# A nanobody against a Bacillaceae WYL domain protein

The target was a WYL domain-containing protein from Bacillaceae, possibly a single domain of a longer chain. Its binding site lay mostly on β-strands, with adjoining loops and a little of the N-terminal helix.

Target sequence: MVKQLEKARKEKRPIEIIYVKKDNAVSQRTILVYGVTDTYIKAYCLKKKQPRIFKLDSILAASFVKKTYPLYA

Starting nanobody (VHH, 125 residues): DVQLVESGGGLVQPGGSLRLSCAASGRISSDYMTGWFRQAPGKAREFVVAITWGGRTFDAVSLEGRFTISRDNAKNTVYLQINSLRPEDTAVYYCASLRYYPDDYDHKEPSKSYWGQGTLVTVSS

Backbone model:
Amino acid sequence: MVKQLEKARKEKRPIEIIYVKKDNAVSQRTILVYGVTDTYIKAYCLKKKQPRIFKLDSILAASFVKKTYPLYA
Amino acid sequence: DVQLVESGGGLVQPGGSLRLSCAASGRISSDYMTGWFRQAPGKAREFVVAITWGGRTFDAVSLEGRFTISRDNAKNTVYLQINSLRPEDTAVYYCASLRYYPDDYDHKEPSKSYWGQGTLVTVSS
């Protein structure tokens, strides 16, 4: 998990995360990571257009955003 | 209310395979994802894999493709195929259905979640 988030930060690539809140609701978030610590990440939430902090242990999955999601053809 | 019932757990040797099943007793809303968590003795419960109503899958980054989720809509059942089993895969495996939001939205109200009772997988020589 941390290695993938750190790669997304270094390469300045958007990454999708699956994030669980304490009430067990799950959401997909598309983010630009700009900080990674042992317990949380600092990121810009692309849809909400604002900075957010995400707890590392609440991130269930992460995957890089493919170019073809916003289709240009 | 919906009940989730797991089956398929048991004792297997390292390198073996298992297929776990999760049957739902009723219809789960299309805004839920269904998947698997596991809890090894003395450890916190951890996410394994899930599938959304639309068929998109998510898996924990470190699983190296050994865990495959699938769904049979006719049987209202979700499956977990576990290959190349290792002793560290020993755990109680729980099926769960959780409210899934495909956008970045913070909800103030608790979402109802559904959990099975778990099925034990033991990987031992």
């Amino acid at each position: 998990m941390v290695k993938q988030l750190e790669k997304a930060r270094k390469e300045k690539r958007p990454i999708e995360i699956i994030y669980v809140k304490k009430d067990n609701a799950v959401s997909q978030r598309t983010i630009l990571v700009y900080g990674v610590t042992d317990t949380y990440i600092k990121a810009y939430c692309l849809k909400k257009k604002q900075p957010r902090i995400f707890k590392l242990d609440s991130i269930l999955a992460a995957s890089f955003v493919k170019k073809t999601y916003p289709l240009y053809a | 209310d919906v009940q989730l019932v797991e089956s398929g757990g048991g004792l297997v040797q390292p390198g073996g395979s298992l297929r776990l099943s999760c049957a739902a007793s009723g219809r789960i809303s299309s805004d839920y994802m269904t998947g698997w968590f596991r809890q090894a003795p003395g450890k916190a419960r951890e996410f394994v894999v899930a599938i959304t109503w639309g068929g998109r899958t998510f898996d924990a980054v470190s699983l190296e493709g050994r865990f495959t989720i699938s769904r049979d809509n006719a049987k209202n059942t979700v499956y977990l195929q576990i290959n190349s089993l290792r002793p560290e895969d020993t755990a109680v495996y729980y099926c769960a259905s959780l409210r899934y939001y495909p956008d970045d939205y913070d909800h103030k109200e608790p979402s109802k979640s559904y959990w099975g009772q778990g099925t034990l997988v033991t990987v031992s020589s």

Residues are numbered sequentially along each chain, not by an antibody scheme. All structures and changes in binding described here were computed, and none was measured.

In the starting model, the nanobody's CDR3 ran along the target's Val26 to Gln28, pairing backbone to backbone through Arg99 and Tyr101. CDR2 met the target's Glu16 and Ile18, and the framework rested on its Leu60 and Ala61. Each mutant was made from the best design so far, the current lead, and compared with it.

## Around the edges of the site

P102T/S113G, both in CDR3, left predicted affinity about the same. The binder's Pro102 had only grazed the target's Gln28, while threonine formed a backbone hydrogen bond to Lys47. Position 113 stayed at the fringe of the target's Asn24. Although the binder's Leu98 and Asp104 also gained contacts, the starting design remained the lead.

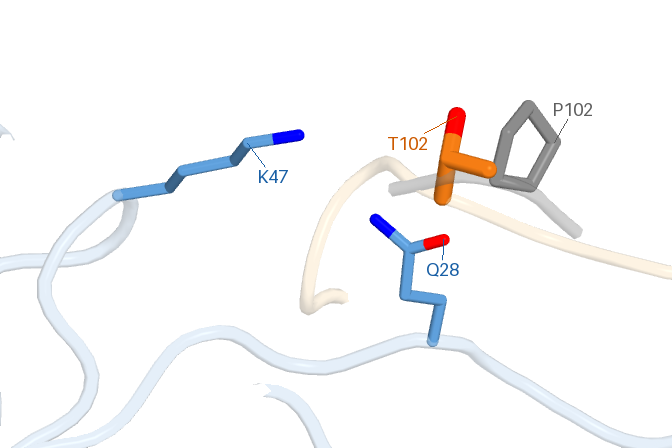
P102T beside Gln28 and Lys47, with the old side chain gray, the new one orange and target residues blue. These views use one predicted model apiece and draw its polar contacts as dashes; a bond that most other predictions lack is treated as absent in the text.

D59R, in CDR2, ranked level with the current lead and was not kept. Aspartate and arginine both merely brushed the target's Ala61, so the reversed charge probably had no partner to act on.

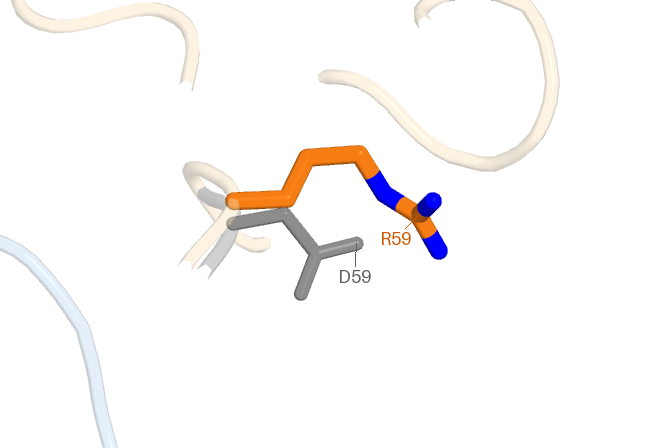
D59R, with no target residue near enough to draw.

T34V/E109D made no real difference to the ranking and was set aside. The binder's position 34, in CDR1, had no steady target contact with either side chain. In CDR3, the shorter acid at 109 stayed marginal to the target's Asp23 and kept the same charge.

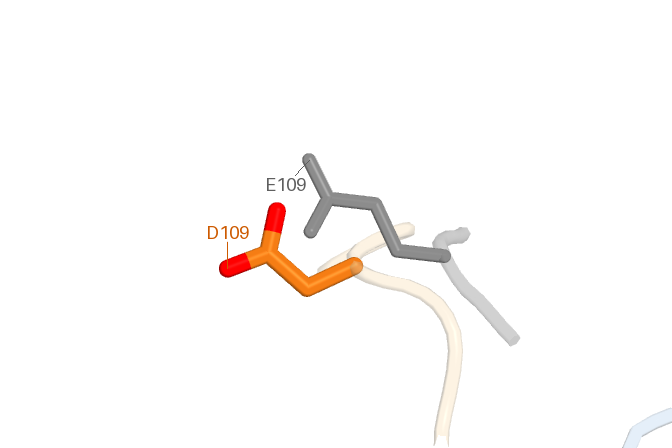
E109D, with no target residue close enough to appear.

With S113R, predicted affinity fell. The binder's serine had hardly touched the target's Asn24, and the arginine mutant could not be placed with confidence. Since glycine had been tolerated here, size or charge may have been the trouble, but no contacts were available to confirm it.

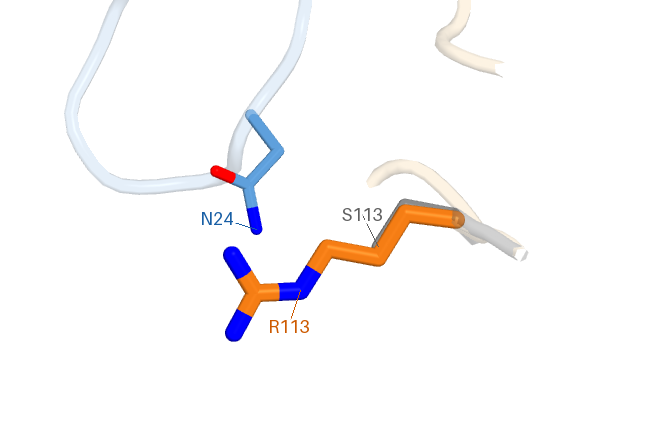
S113R near the target's Asn24, with the mutant laid onto the earlier design's pose.

D104Q/P110N, in CDR3, ranked about the same and was not adopted. The binder's Asp104 had packed against the target's Arg29, Cys45, Lys47 and Lys48, with a salt bridge to Arg29. Neutral glutamine kept only the Arg29 packing, and Asn110 lost proline's faint touch on the target's Asp23. The contacts did not explain why these losses cost so little.

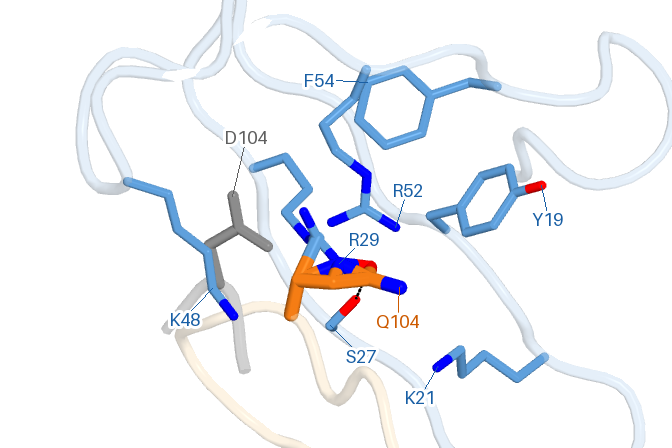
D104Q among target residues including Arg29, Lys48 and Arg52.

## CDR2 and the neighboring CDR3 loop

R56K left predicted binding essentially unchanged, and arginine stayed. Lysine reproduced both the salt bridge to the target's Glu16 and the hydrogen bond to its Gln28, suggesting that either long, positive side chain suited this CDR2 position.

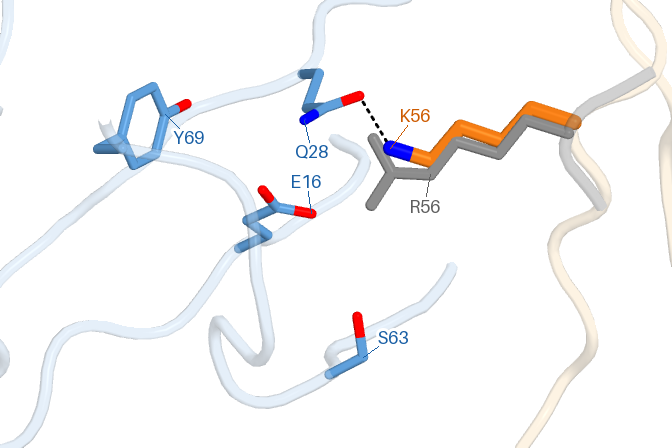
R56K with the target's Glu16, Gln28, Ser63 and Tyr69.

F58Y/H107P ranked better and became the current lead. In CDR2, Tyr58 packed on the target's Ile18 as phenylalanine had. In CDR3, Pro107 gave up histidine's backbone hydrogen bond to the target's Lys21 and only skimmed Lys21 and Ala25. Elsewhere, the binder's Asp106 gained a salt bridge to Lys21 and Asp104 a backbone hydrogen bond to Lys48, while Arg56 and Tyr100 lost their hydrogen bonds to Gln28 and Ser111 came off Ala25. Proline may have stiffened the loop usefully, but neither mutation was tested alone.

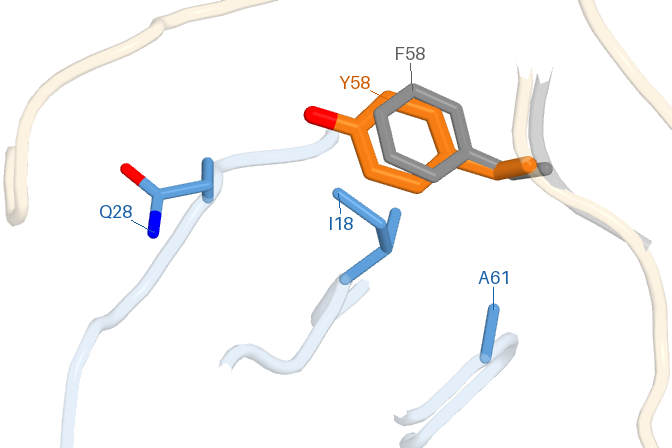
F58Y beside the target's Ile18, Gln28 and Ala61.

R56L/L98F was far less likely to bind, by the model, and yielded no reliable pose. Leucine removed the charge with which the binder's Arg56 had paired with Glu16. Phenylalanine put a bulkier ring where Leu98, in CDR3, had packed on the target's Val26. Either change could have caused the drop.

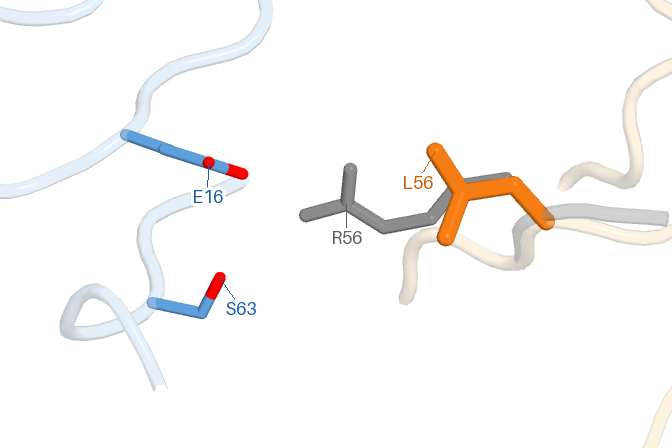
R56L near the target's Glu16 and Ser63, with the mutant superimposed on the earlier design's pose.

Predicted affinity rose with D59R/Y105E, which became the new lead. The binder's Arg59 still only brushed Ala61. Glu105, in CDR3, kept tyrosine's slight contact with the target's Ser27 and Arg29 and also approached Lys48. The binder's Tyr58 gained a hydrogen bond to Glu16, and framework Val61 packed on Met1 and Ala62. The recently gained bonds from Asp104 and Asp106 disappeared, as did Tyr100's packing on Val26. D59R alone had been neutral earlier, which pointed to Glu105 or the combination; an acid plausibly suited this basic patch.

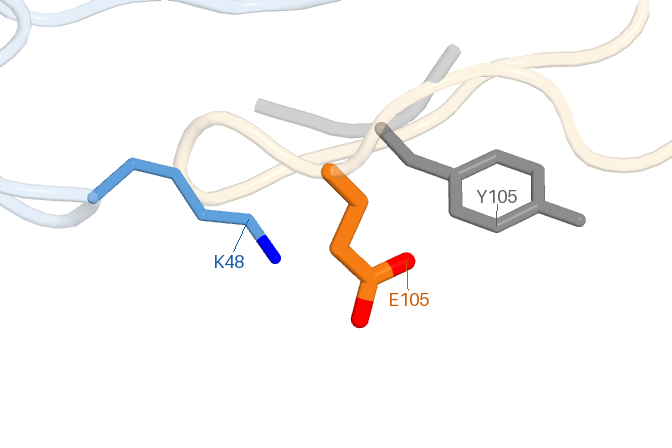
Y105E near the target's Lys48.

## CDR3 along the Val26 to Gln28 strand

R59G/Y101W ranked worse and was dropped. Tryptophan preserved the binder's backbone pairing with Val26 and Gln28 and its packing on Ser27, but lost tyrosine's contact with Ala25. Gly59 remained marginal to the target's Ala61, while the nearby binder residue Val61 lost its packing on Met1, Gln4 and Ala62. A poorer ring fit and a looser CDR2 were both possible causes.

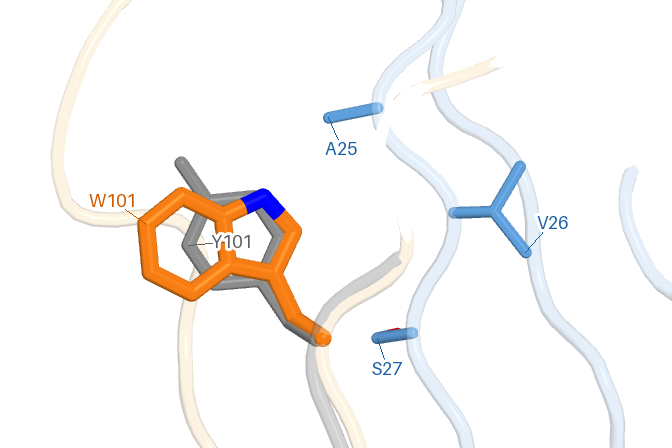
Y101W against the target's Ala25, Val26 and Ser27.

P102Y sent predicted affinity sharply down. Tyrosine, like proline, scarcely touched the target's Gln28, but the binder's Asp104 lost its hydrogen bonds to the backbone of Thr30, Lys47 and Lys48. Threonine had been tolerated at 102 in an earlier pair, so the large ring probably disturbed the loop more than the loss of proline did.

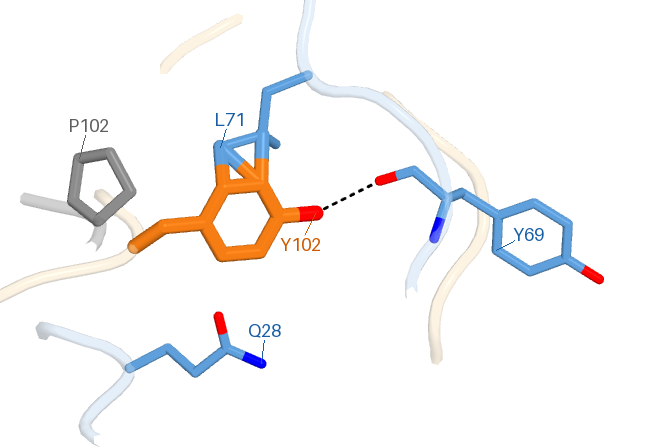
P102Y with the target's Gln28, Tyr69 and Leu71.

Y101T/S113F also ranked far worse, and the model found no convincing placement for it. Threonine removed the binder ring that had lain over the target's Ala25 and Ser27. Phenylalanine added bulk at 113, where serine had no steady contact and arginine had already fared poorly. The two effects could not be separated.

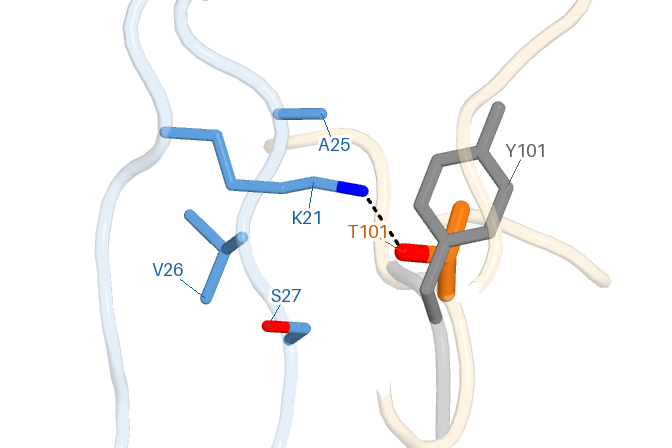
Y101T with the target's Lys21, Ala25, Val26 and Ser27.

R99A/D103E lowered predicted affinity and was discarded. Ala99 kept the backbone pairing with the target's Val26. Glu103 kept aspartate's salt bridge to Lys47 and added backbone pairing with Gln28. The binder's Asp104 and Asp106 even gained salt bridges, but framework Phe37 and Val61 came off Leu60 and Gln4, and Asp104 lost its bond to Thr30. The binder may have shifted, with the new ion pairs failing to compensate.

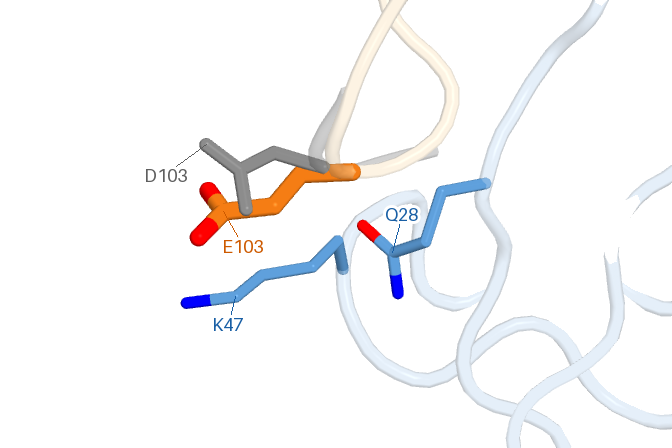
D103E beside the target's Gln28 and Lys47.

## The basic patch and the Asp23 edge

Y58F/D104S was less likely to bind, by the model, so the current lead stood. Phe58 still packed on the target's Ile18 but had no hydroxyl to offer Glu16. Ser104 kept backbone pairing with Gln28 and packing on Lys47, but lost aspartate's contacts with Arg29 and its hydrogen bonds to the backbone of Thr30, Lys47 and Lys48. The binder's Asp103 also lost its salt bridge. Either mutation might have been responsible, and the earlier tolerance of glutamine at 104 argued against a strict need for charge there.

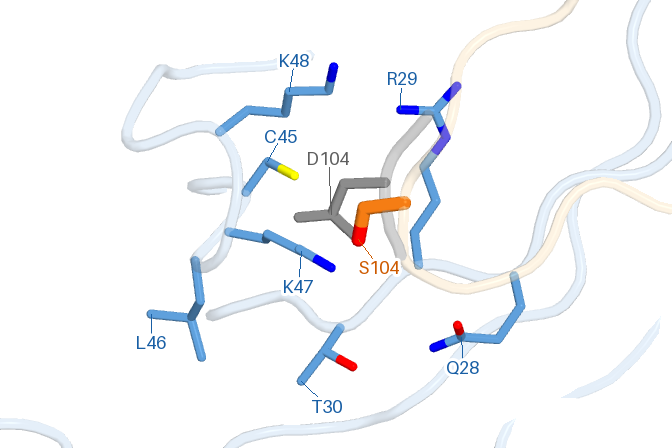
D104S beside the target's Gln28 to Thr30 and Cys45 to Lys48.

D103F/E105Q held predicted affinity roughly steady and was not carried forward. Phe103 retained the backbone hydrogen bond to the target's Gln28 but lost the packing and salt bridge with Lys47, while Gln105 stayed peripheral. The binder's Asp104 lost its bonds to the Lys47 and Lys48 backbone, and Pro107 gained packing on Ser27. Neither acid therefore seemed essential, which weakened a purely electrostatic reading of Y105E.

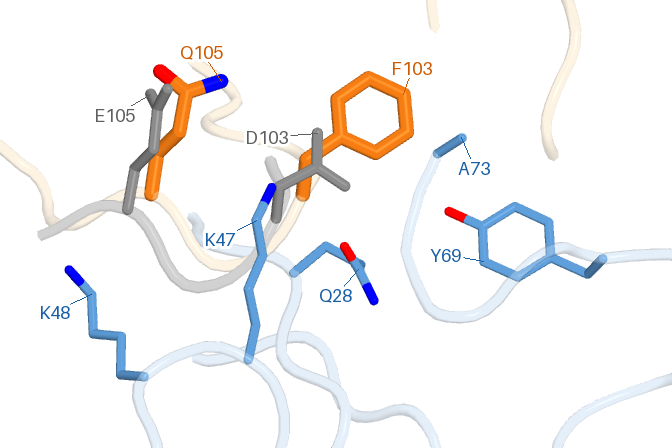
D103F/E105Q with target residues including Gln28, Lys47 and Lys48.

S111N, in CDR3, ranked better and took over as the lead. Serine had only grazed the target's Asn24, whereas asparagine hydrogen-bonded to Asp23 and packed on Asp23 and Ala25. The longer, neutral amide apparently reached an acidic residue that serine could not. The binder's Tyr58 also gained packing on Glu16, and Pro107 on Ser27.

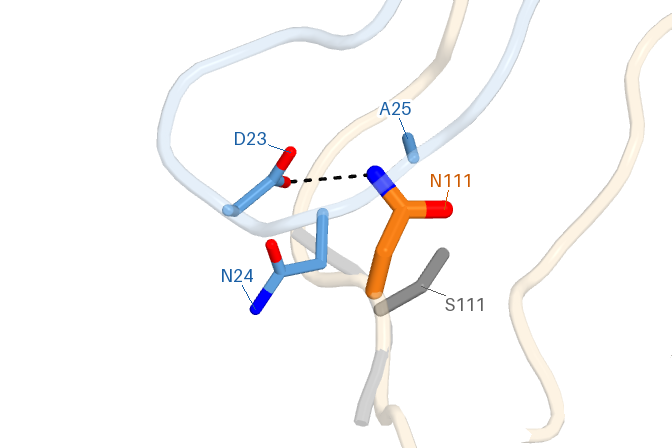
S111N beside the target's Asp23, Asn24 and Ala25.

## What the target wants from a binder

The best design carried F58Y/D59R/Y105E/H107P/S111N. It ranked far better than the start, with a moderately confident predicted interface.

Final sequence: DVQLVESGGGLVQPGGSLRLSCAASGRISSDYMTGWFRQAPGKAREFVVAITWGGRTYRAVSLEGRFTISRDNAKNTVYLQINSLRPEDTAVYYCASLRYYPDDEDPKEPNKSYWGQGTLVTVSS

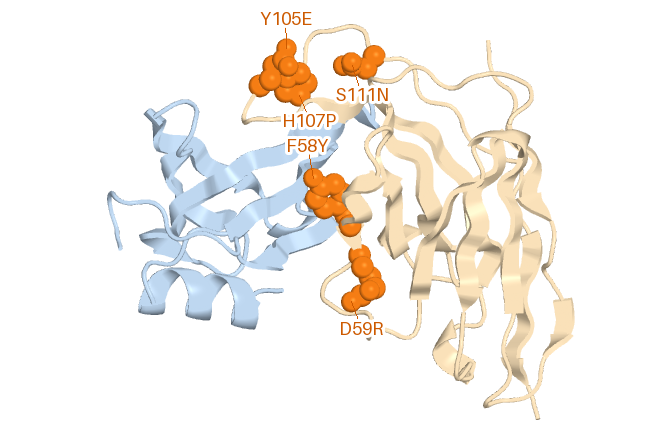
The final complex, with the target pale blue, the binder pale orange and the side chains that differ from the start as orange spheres.

The predictions favored a CDR3 paired backbone to backbone with the target's Val26 and Gln28, with Tyr101 covering Ala25 and Ser27. Hydrophobic binder residues lay alongside: Met33 and Leu98 on Val26, and Phe37 and Phe47 on Leu60. In CDR2, the model favored arginine or lysine at 56 facing the target's Glu16, and the best design had tyrosine at 58, reaching both Glu16 and Ile18.

The target's Arg29, Lys47, Lys48 and Arg52 were met by the binder's Asp103, Asp104 and Asp106, though some of this charge appeared dispensable. Asparagine at 111, facing Asp23, was the only mutation shown to improve the ranking by itself. Arg59, Glu105 and Pro107 were supported only as members of pairs.

The clearest things to avoid, by the model, were bulky side chains such as tyrosine at binder position 102 and arginine at 113. Replacing Tyr101, removing the charge at 56, enlarging Leu98, and the pairs R99A/D103E and Y58F/D104S also accompanied lower predicted affinity, though no single mutation among them was isolated as the cause.